Designing a nanobody against a Marinagarivorans ferredoxin

The surface covered by our nanobody was a patchwork of strands, loops and a little helix, with exposed tyrosines and acidic side chains among them. It belonged to the ferredoxin component of 3-phenylpropionate/trans-cinnamate dioxygenase from Marinagarivorans. Every structure and outcome here was a computed view of the interface, not a laboratory measurement.

The target sequence: MAFYALAKTNELTEGFKRSIKLPSIAVLIFVHENELYIIEDRCPHMDIPLVTGTLEASGDEGAIRCRAHGIAFNLATGKAEGMWADTLNCLNAFVPVYRDYTVGIDIDDADEDRE

The starting nanobody: QVQLQESGGGLVQAGGSLRLSCAASGSTSGIYYLGWYRQAPGKQRELVAHSFRGGNTDYADSVKGRFTISRDNAKNTVYLQMNSLKPEDTAVYYCNALARLSSGRYRLYWGQGTQVTVSS

Here is the predicted structure of the unmutated complex.
């Protein structure tokens, strides 16, 4: 398990968005509708970066829409909206880890076996 | 949900002092930090100070030595003592909180803002 810093806590205001390449994965950290999200920066459909997508309101929940084919993913559940829900994998979401001045994630670089 | 209510803003001459207060209410057990941001006309909202749960603080460079954040955990209230005020401190000051929800997600909360105007 290794900690990767993604942002300073003082950057966490509405509209903040950053894509970070880590050794095995790219992650997207952003604030949308006053909630912090950390997801893999990869659209489940065709692996294009989600940083180029559009953040939208979706009822009480937000959505991110992939640029390539316009597929939207619900930010609360990670599921694709509409007919794509049963076909595509969900967004890969990460739990934020706060260390006073820094927010990041813990990733197991040995890959599997962690719960 | 967390509700934040600011007070203490106003008009003051340069070199003067003001003390802002922000009371947090509602579901406050998940609050990780409380603090203050400010926004001047035509500028982006910027950090002024954070008070973290563990007692550490963070300040913008422009206010270090002049502003002091403090916290009364029994009242879920954070204070900003602003001394040696300058015209460039004129802004709307927003109380801000970051809290972990029961879902495990983190949410930012903002007060409605209080105007601080520093006249020369």
């Amino acid at each position: 398990m290794a900690f990767y810093a993604l942002a300073k806590t003082n950057e966490l205001t509405e509209g903040f968005k950053r894509s970070i390449k880590l050794p095995s994965i790219a992650v997207l950290i952003f604030v949308h509708e006053n909630e912090l999200y950390i997801i893999e920066d990869r659209c489940p459909h065709m692996d294009i970066p989600l940083v180029t997508g559009t953040l939208e309101a979706s009822g009480d929940e937000g959505a991110i829409r992939c640029r390539a084919h316009g597929i939207a993913f619900n930010l609360a559940t990670g599921k694709a909206e509409g007919m794509w829900a049963d076909t595509l994998n969900c967004l890969n979401a990460f739990v934020p880890v706060y260390r006073d001045y820094t927010v990041g994630i813990d990733i197991d670089d040995a890959d599997e076996d962690r719960e | 949900q967390v509700q934040l209510q600011e007070s203490g803003g106003g008009l003051v001459q340069a070199g003067g002092s003001l003390r802002l207060s922000c009371a947090a209410s509602g579901s406050t057990s998940g609050i990780y930090y409380l603090g203050w941001y400010r926004q001047a006309p035509g500028k982006q909202r910027e950090l002024v100070a954070h008070s973290f749960r563990g007692g550490n603080t963070d300040y913008a460079d422009s206010v270090k030595g002049r502003f002091t954040i403090s916290r009364d955990n029994a009242k879920n209230t954070v204070y900003l003592q602003m001394n040696s005020l300058k015209p460039e401190d004129t802004a709307v000051y927003y109380c801000n909180a970051l809290a972990r929800l029961s879902s495990g997600r983190y949410r930012l909360y903002w007060g409605q803002g209080t105007q601080v105007t520093v006249s020369s």

Numbering ran sequentially along each chain, not by an antibody scheme. At the start, the binder's CDR1 and CDR2 faced target T9, Y98, D100 and Y101. CDR3 ran alongside target N34, E35 and L36, while the framework reached target N10 and T13. Each step made one or two substitutions in the best design so far, the current lead.

1. We began with Y32->G in CDR1, which was predicted to bind worse. The tyrosine had rested against target Y98 and hydrogen-bonded to target D100. With glycine, the binder could not be placed reliably, plausibly because the side chain was gone and the loop more flexible.

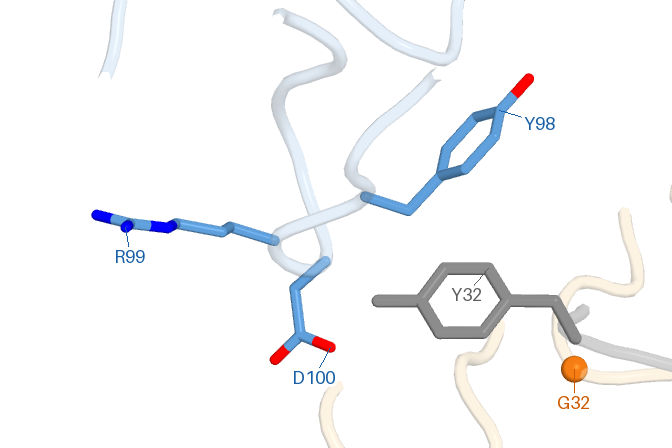
Y32->G overlaid on the earlier pose, with the old side chain in gray, the new residue in orange and target Y98, R99 and D100 in blue. These views use one predicted model apiece and draw its polar contacts as dashes; the text goes by what most predictions agree on, which may be fewer bonds.

2. In CDR3, Y106->H ranked worse. The tyrosine had lain against target P96 and Y98, its backbone hydrogen-bonded to that of target L36. The variant had no dependable pose; perhaps the smaller, more polar ring covered that hydrophobic patch poorly.

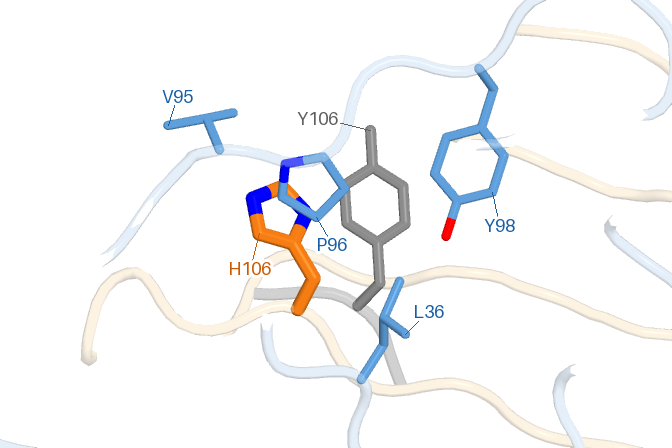
Y106->H beside target L36, V95, P96 and Y98.

3. At the same position, Y106->D was predicted to be deleterious. The binder's placement was again uncertain. A short, charged side chain is costly to bury, and was probably a poor replacement for a ring against target P96 and Y98.

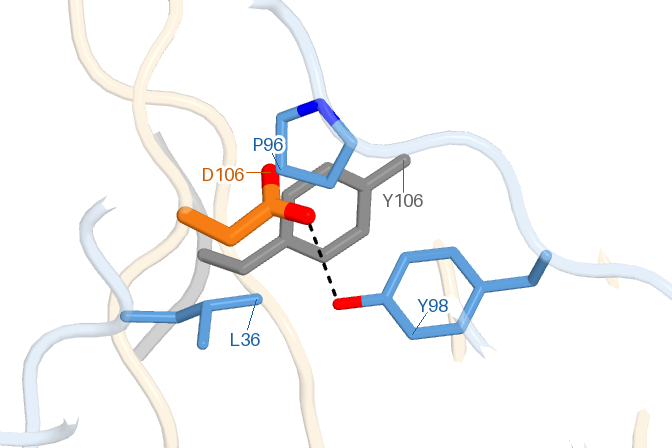
Y106->D with target L36, P96 and Y98.

4. The CDR1 substitution L34->I was predicted to destabilize the complex. Binder L34 had no consistent contact with the target, and the variant had no clear pose, so contacts did not explain this result.

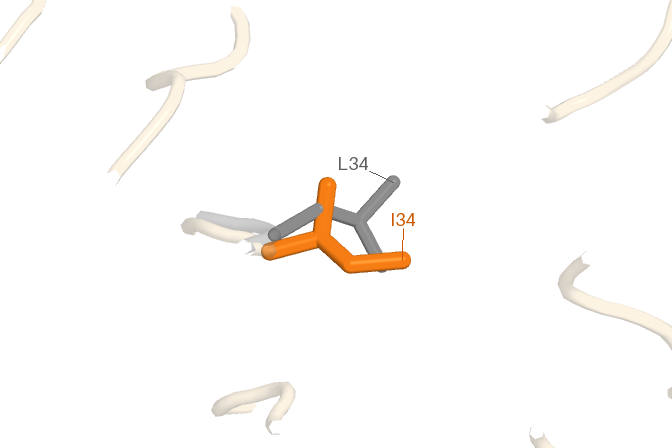
L34->I, with no target residue near enough to draw.

5. Back at position 32, Y32->M was predicted to bind far better. Methionine gave up the hydrogen bonds to target D100 but still lay against target Y98, to which its backbone now hydrogen-bonded. Binder Y33, H50 and N56 gained contacts with target Y98, N10 and Y101, respectively. A slimmer, flexible hydrophobic side chain may have let the loops settle closer. This design became the current lead.

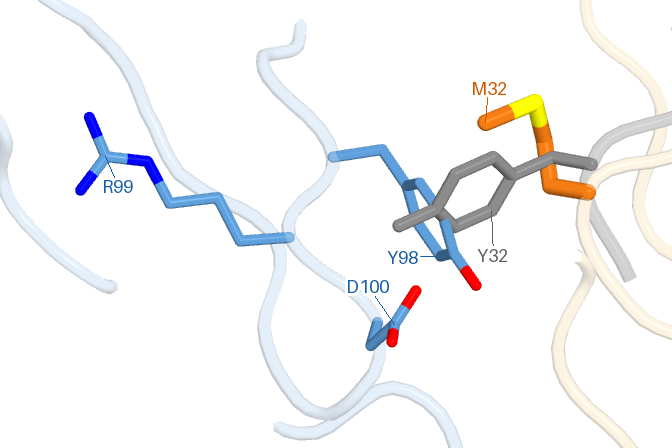
Y32->M near target Y98, R99 and D100.

6. With M32 carried forward, Y106->I and L108->S together ranked far worse. Binder Y106 had covered target L36, P96 and Y98, while binder L108 had nestled among target L12, V31 and N34. No trustworthy pose emerged. Lost hydrophobic packing was a likely cause, though the two substitutions could not be judged separately.

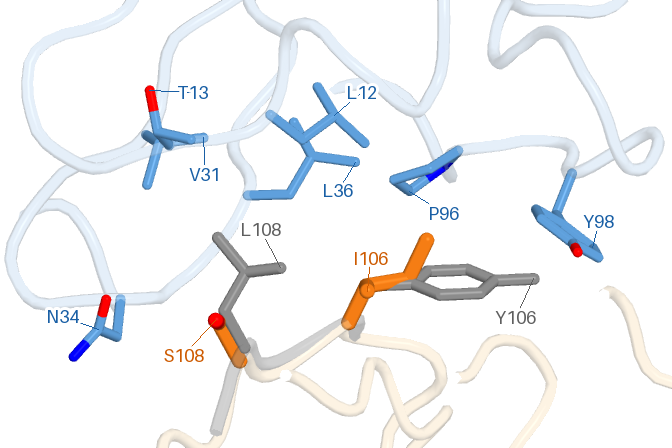
Y106->I and L108->S overlaid on the earlier pose, among target L12, V31, N34, L36, P96 and Y98.

7. The pairing of D58->E in CDR2 with Y106->F was predicted to bind worse. Glutamate stayed against target Y101 and added a hydrogen bond to target N10, while phenylalanine kept the tyrosine's contacts. Elsewhere, binder F52 reached target Y98, but binder Y37 lost its hydrogen bond to the backbone of target N10. These mixed changes offered no clear explanation.

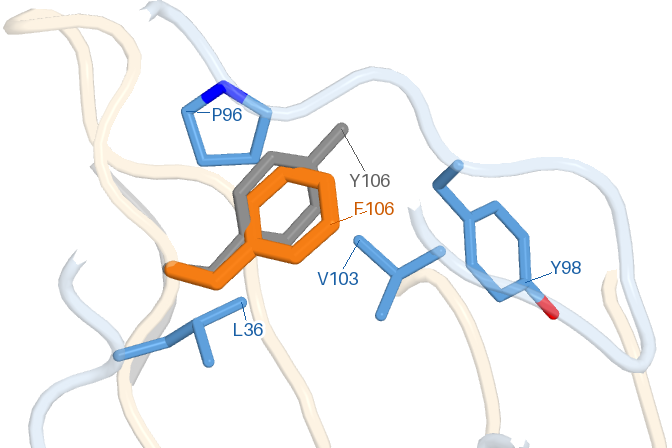
Y106->F alongside target L36, P96, Y98 and V103.

8. F52->L in CDR2, combined with L98->T in CDR3, was predicted to destabilize the complex greatly. Binder residue 52 left target D100 and Y101 for target Y98, to which the new threonine hydrogen-bonded. The pose shifted: binder R105 reached target D60 and A76, binder M32 lost its backbone hydrogen bond, and binder Y37 let go of target N10 and T13. The new contacts apparently did not make up for the old arrangement.

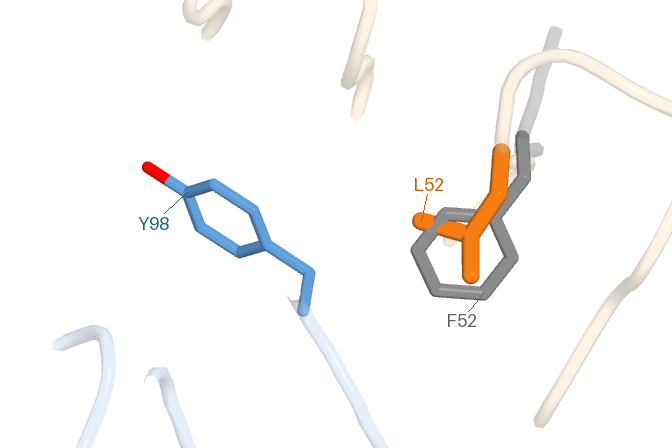
F52->L beside target Y98, with the old binder overlaid on the new pose.

9. Next came N56->S in CDR2, which ranked worse. Serine kept a hydrogen bond to target D100 but lost asparagine's contact with target Y101, and the backbone bond from binder M32 to target Y98 also went. Serine may have been too short to serve both D100 and Y101.

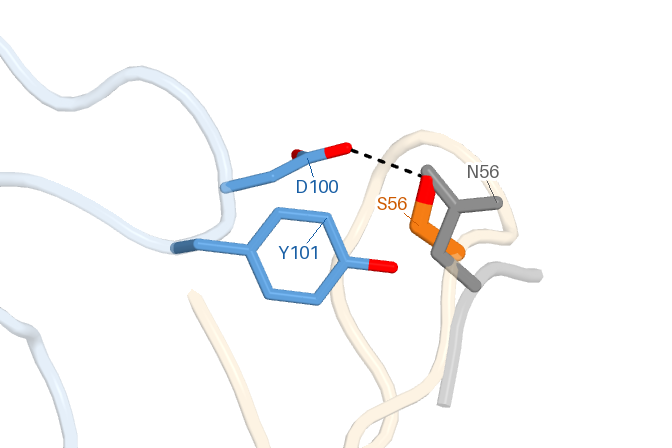
N56->S facing target D100 and Y101.

10. In CDR3, R107->N was predicted to be deleterious. Arginine had formed a salt bridge with target E35, whereas the neutral asparagine merely leaned against it. That suggested the charge pairing mattered here.

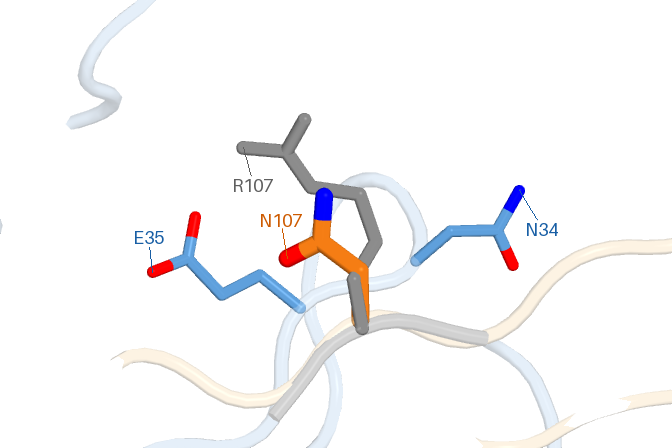
R107->N next to target N34 and E35.

11. With N56->R, the nanobody was predicted to bind far worse. A salt bridge replaced the hydrogen bond to target D100, but the contact with target Y101 disappeared. In the framework, binder Y37 lost touch with target T13, and binder W110 lost its hydrogen bond to target N34. Accommodating the long arginine may have strained the fit elsewhere, despite its complementary charge.

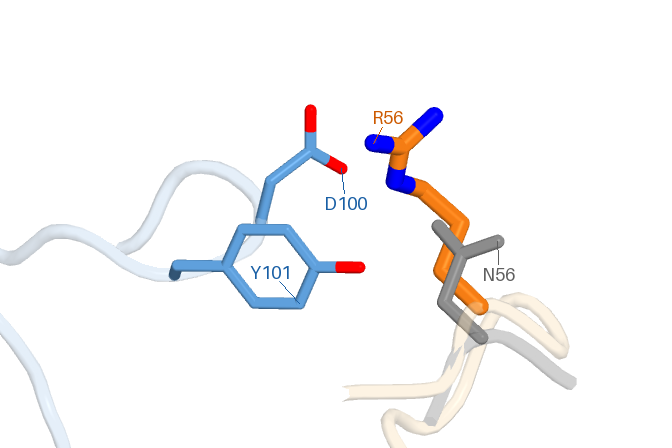
N56->R with target D100 and Y101.

12. The two aromatic swaps F52->Y and Y106->F ranked far worse. Binder Y52 kept its hold on target D100 and Y101 and, along with binder H50, gained target T9. Binder F106 retained its backbone bond to target L36 but no longer packed against it. Binder M32 also lost its backbone bond, and binder L108 its contact with target L12. These scattered losses probably contributed, but neither swap was tested alone.

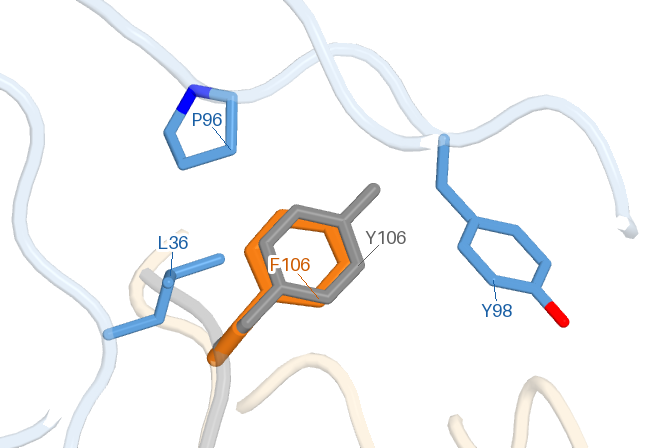
Y106->F near target L36, P96 and Y98.

13. Y33->R in CDR1, together with L108->Y, was predicted to be strongly deleterious. Binder Y33 had lain against target T9 and Y98, and binder L108 against target L12, V31 and N34. The variant's position could not be established. A charge at the first site, extra bulk at the second, or both could have been responsible.

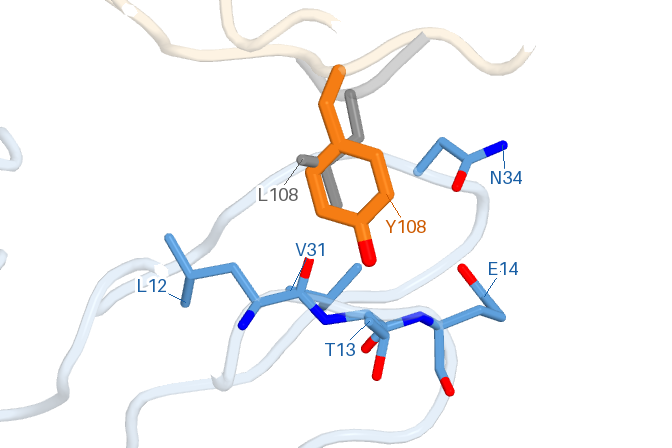
L108->Y overlaid on the earlier pose, among target L12, T13, E14, V31 and N34.

14. In CDR3, R105->N was predicted to be neutral, and the current lead kept its arginine. The salt bridge with target E35 gave way to a hydrogen bond and close contact with the same residue. Compare this with position 107, where the same swap ranked worse: here the new hydrogen bond may have compensated, with binder R107 still available to supply the charge.

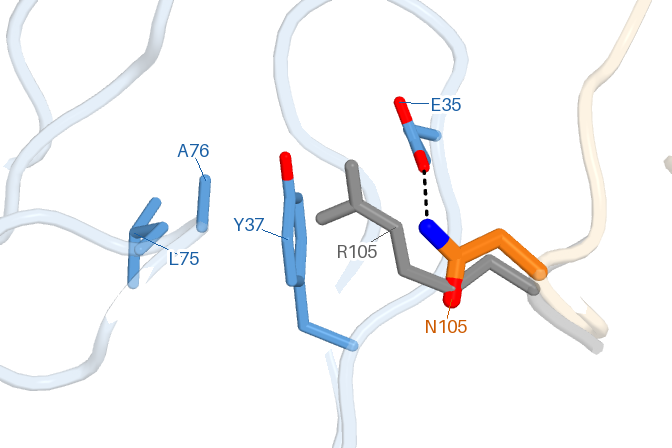
R105->N beside target E35, Y37, L75 and A76.

15. The CDR2 pair H50->S and F52->K was predicted to destabilize the complex severely. Histidine had touched target N10, and phenylalanine target D100 and Y101. No convincing pose remained, possibly because a small polar residue and a flexible charged one could not replace the two rings.

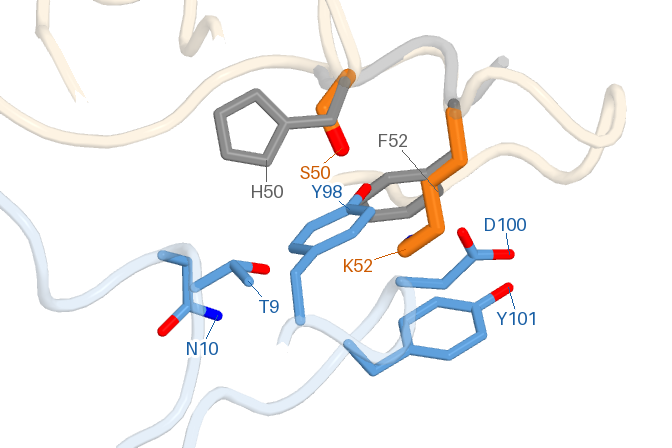
H50->S and F52->K overlaid on the earlier pose, with target T9, N10, Y98, D100 and Y101.

16. M32->L with D58->E was predicted to be beneficial, and both were kept in the current lead. Leucine preserved methionine's packing and backbone bond with target Y98. Glutamate stayed against target Y101 and again hydrogen-bonded to target N10, while binder Y37 again lost its bond to that residue's backbone. Binder Y106 gained a hydrogen bond to the backbone of target P96. Since D58->E had also appeared in a pair that ranked worse, and neither substitution was tried alone, the credit belonged to the combination.

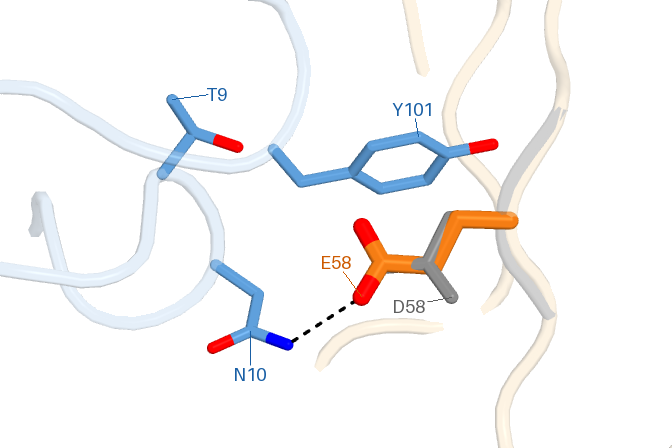
D58->E near target T9, N10 and Y101.

That design was the best overall. It differed from the start only by Y32->L and D58->E, ranked far better than the start, and had a confidently predicted interface.

The final nanobody: QVQLQESGGGLVQAGGSLRLSCAASGSTSGILYLGWYRQAPGKQRELVAHSFRGGNTEYADSVKGRFTISRDNAKNTVYLQMNSLKPEDTAVYYCNALARLSSGRYRLYWGQGTQVTVSS

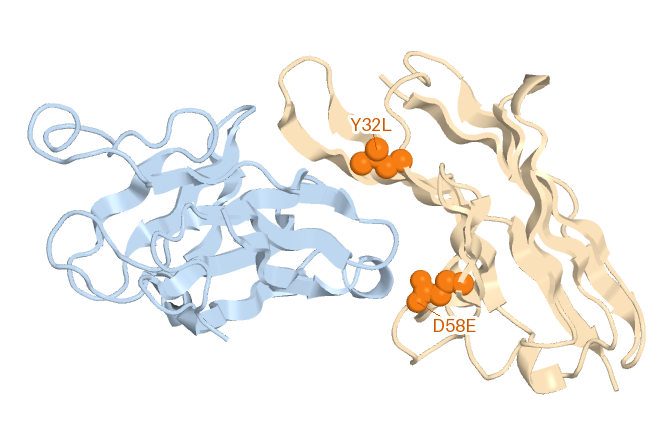
The whole final complex, with the target in pale blue, the binder in pale orange and the side chains changed by Y32->L and D58->E as orange spheres.

So what did this target want from a binder? Around target Y98, the predictions favored a medium-sized hydrophobic side chain, methionine or leucine, at binder position 32, accompanied by binder Y33 and L98. In CDR3, they favored keeping Y106 against target L36 and P96, and L108 against target L12 and V31, both with backbone hydrogen bonds to the target. A positive charge facing target E35 appeared to matter at binder position 107, while 105 tolerated asparagine.

At target D100 and Y101, the preferred binder kept an aromatic F52 and the mid-sized amide of N56, with E58 spanning target Y101 and N10 in the design that also carried L32. The predictions disfavored binder glycine at 32, isoleucine at 34, serine or arginine at 56, and histidine or aspartate at 106. Every pair that altered binder F52, Y106 or L108 also ranked worse. Above all, they favored preserving the fit of the whole interface over gaining a hydrogen bond or salt bridge at its expense.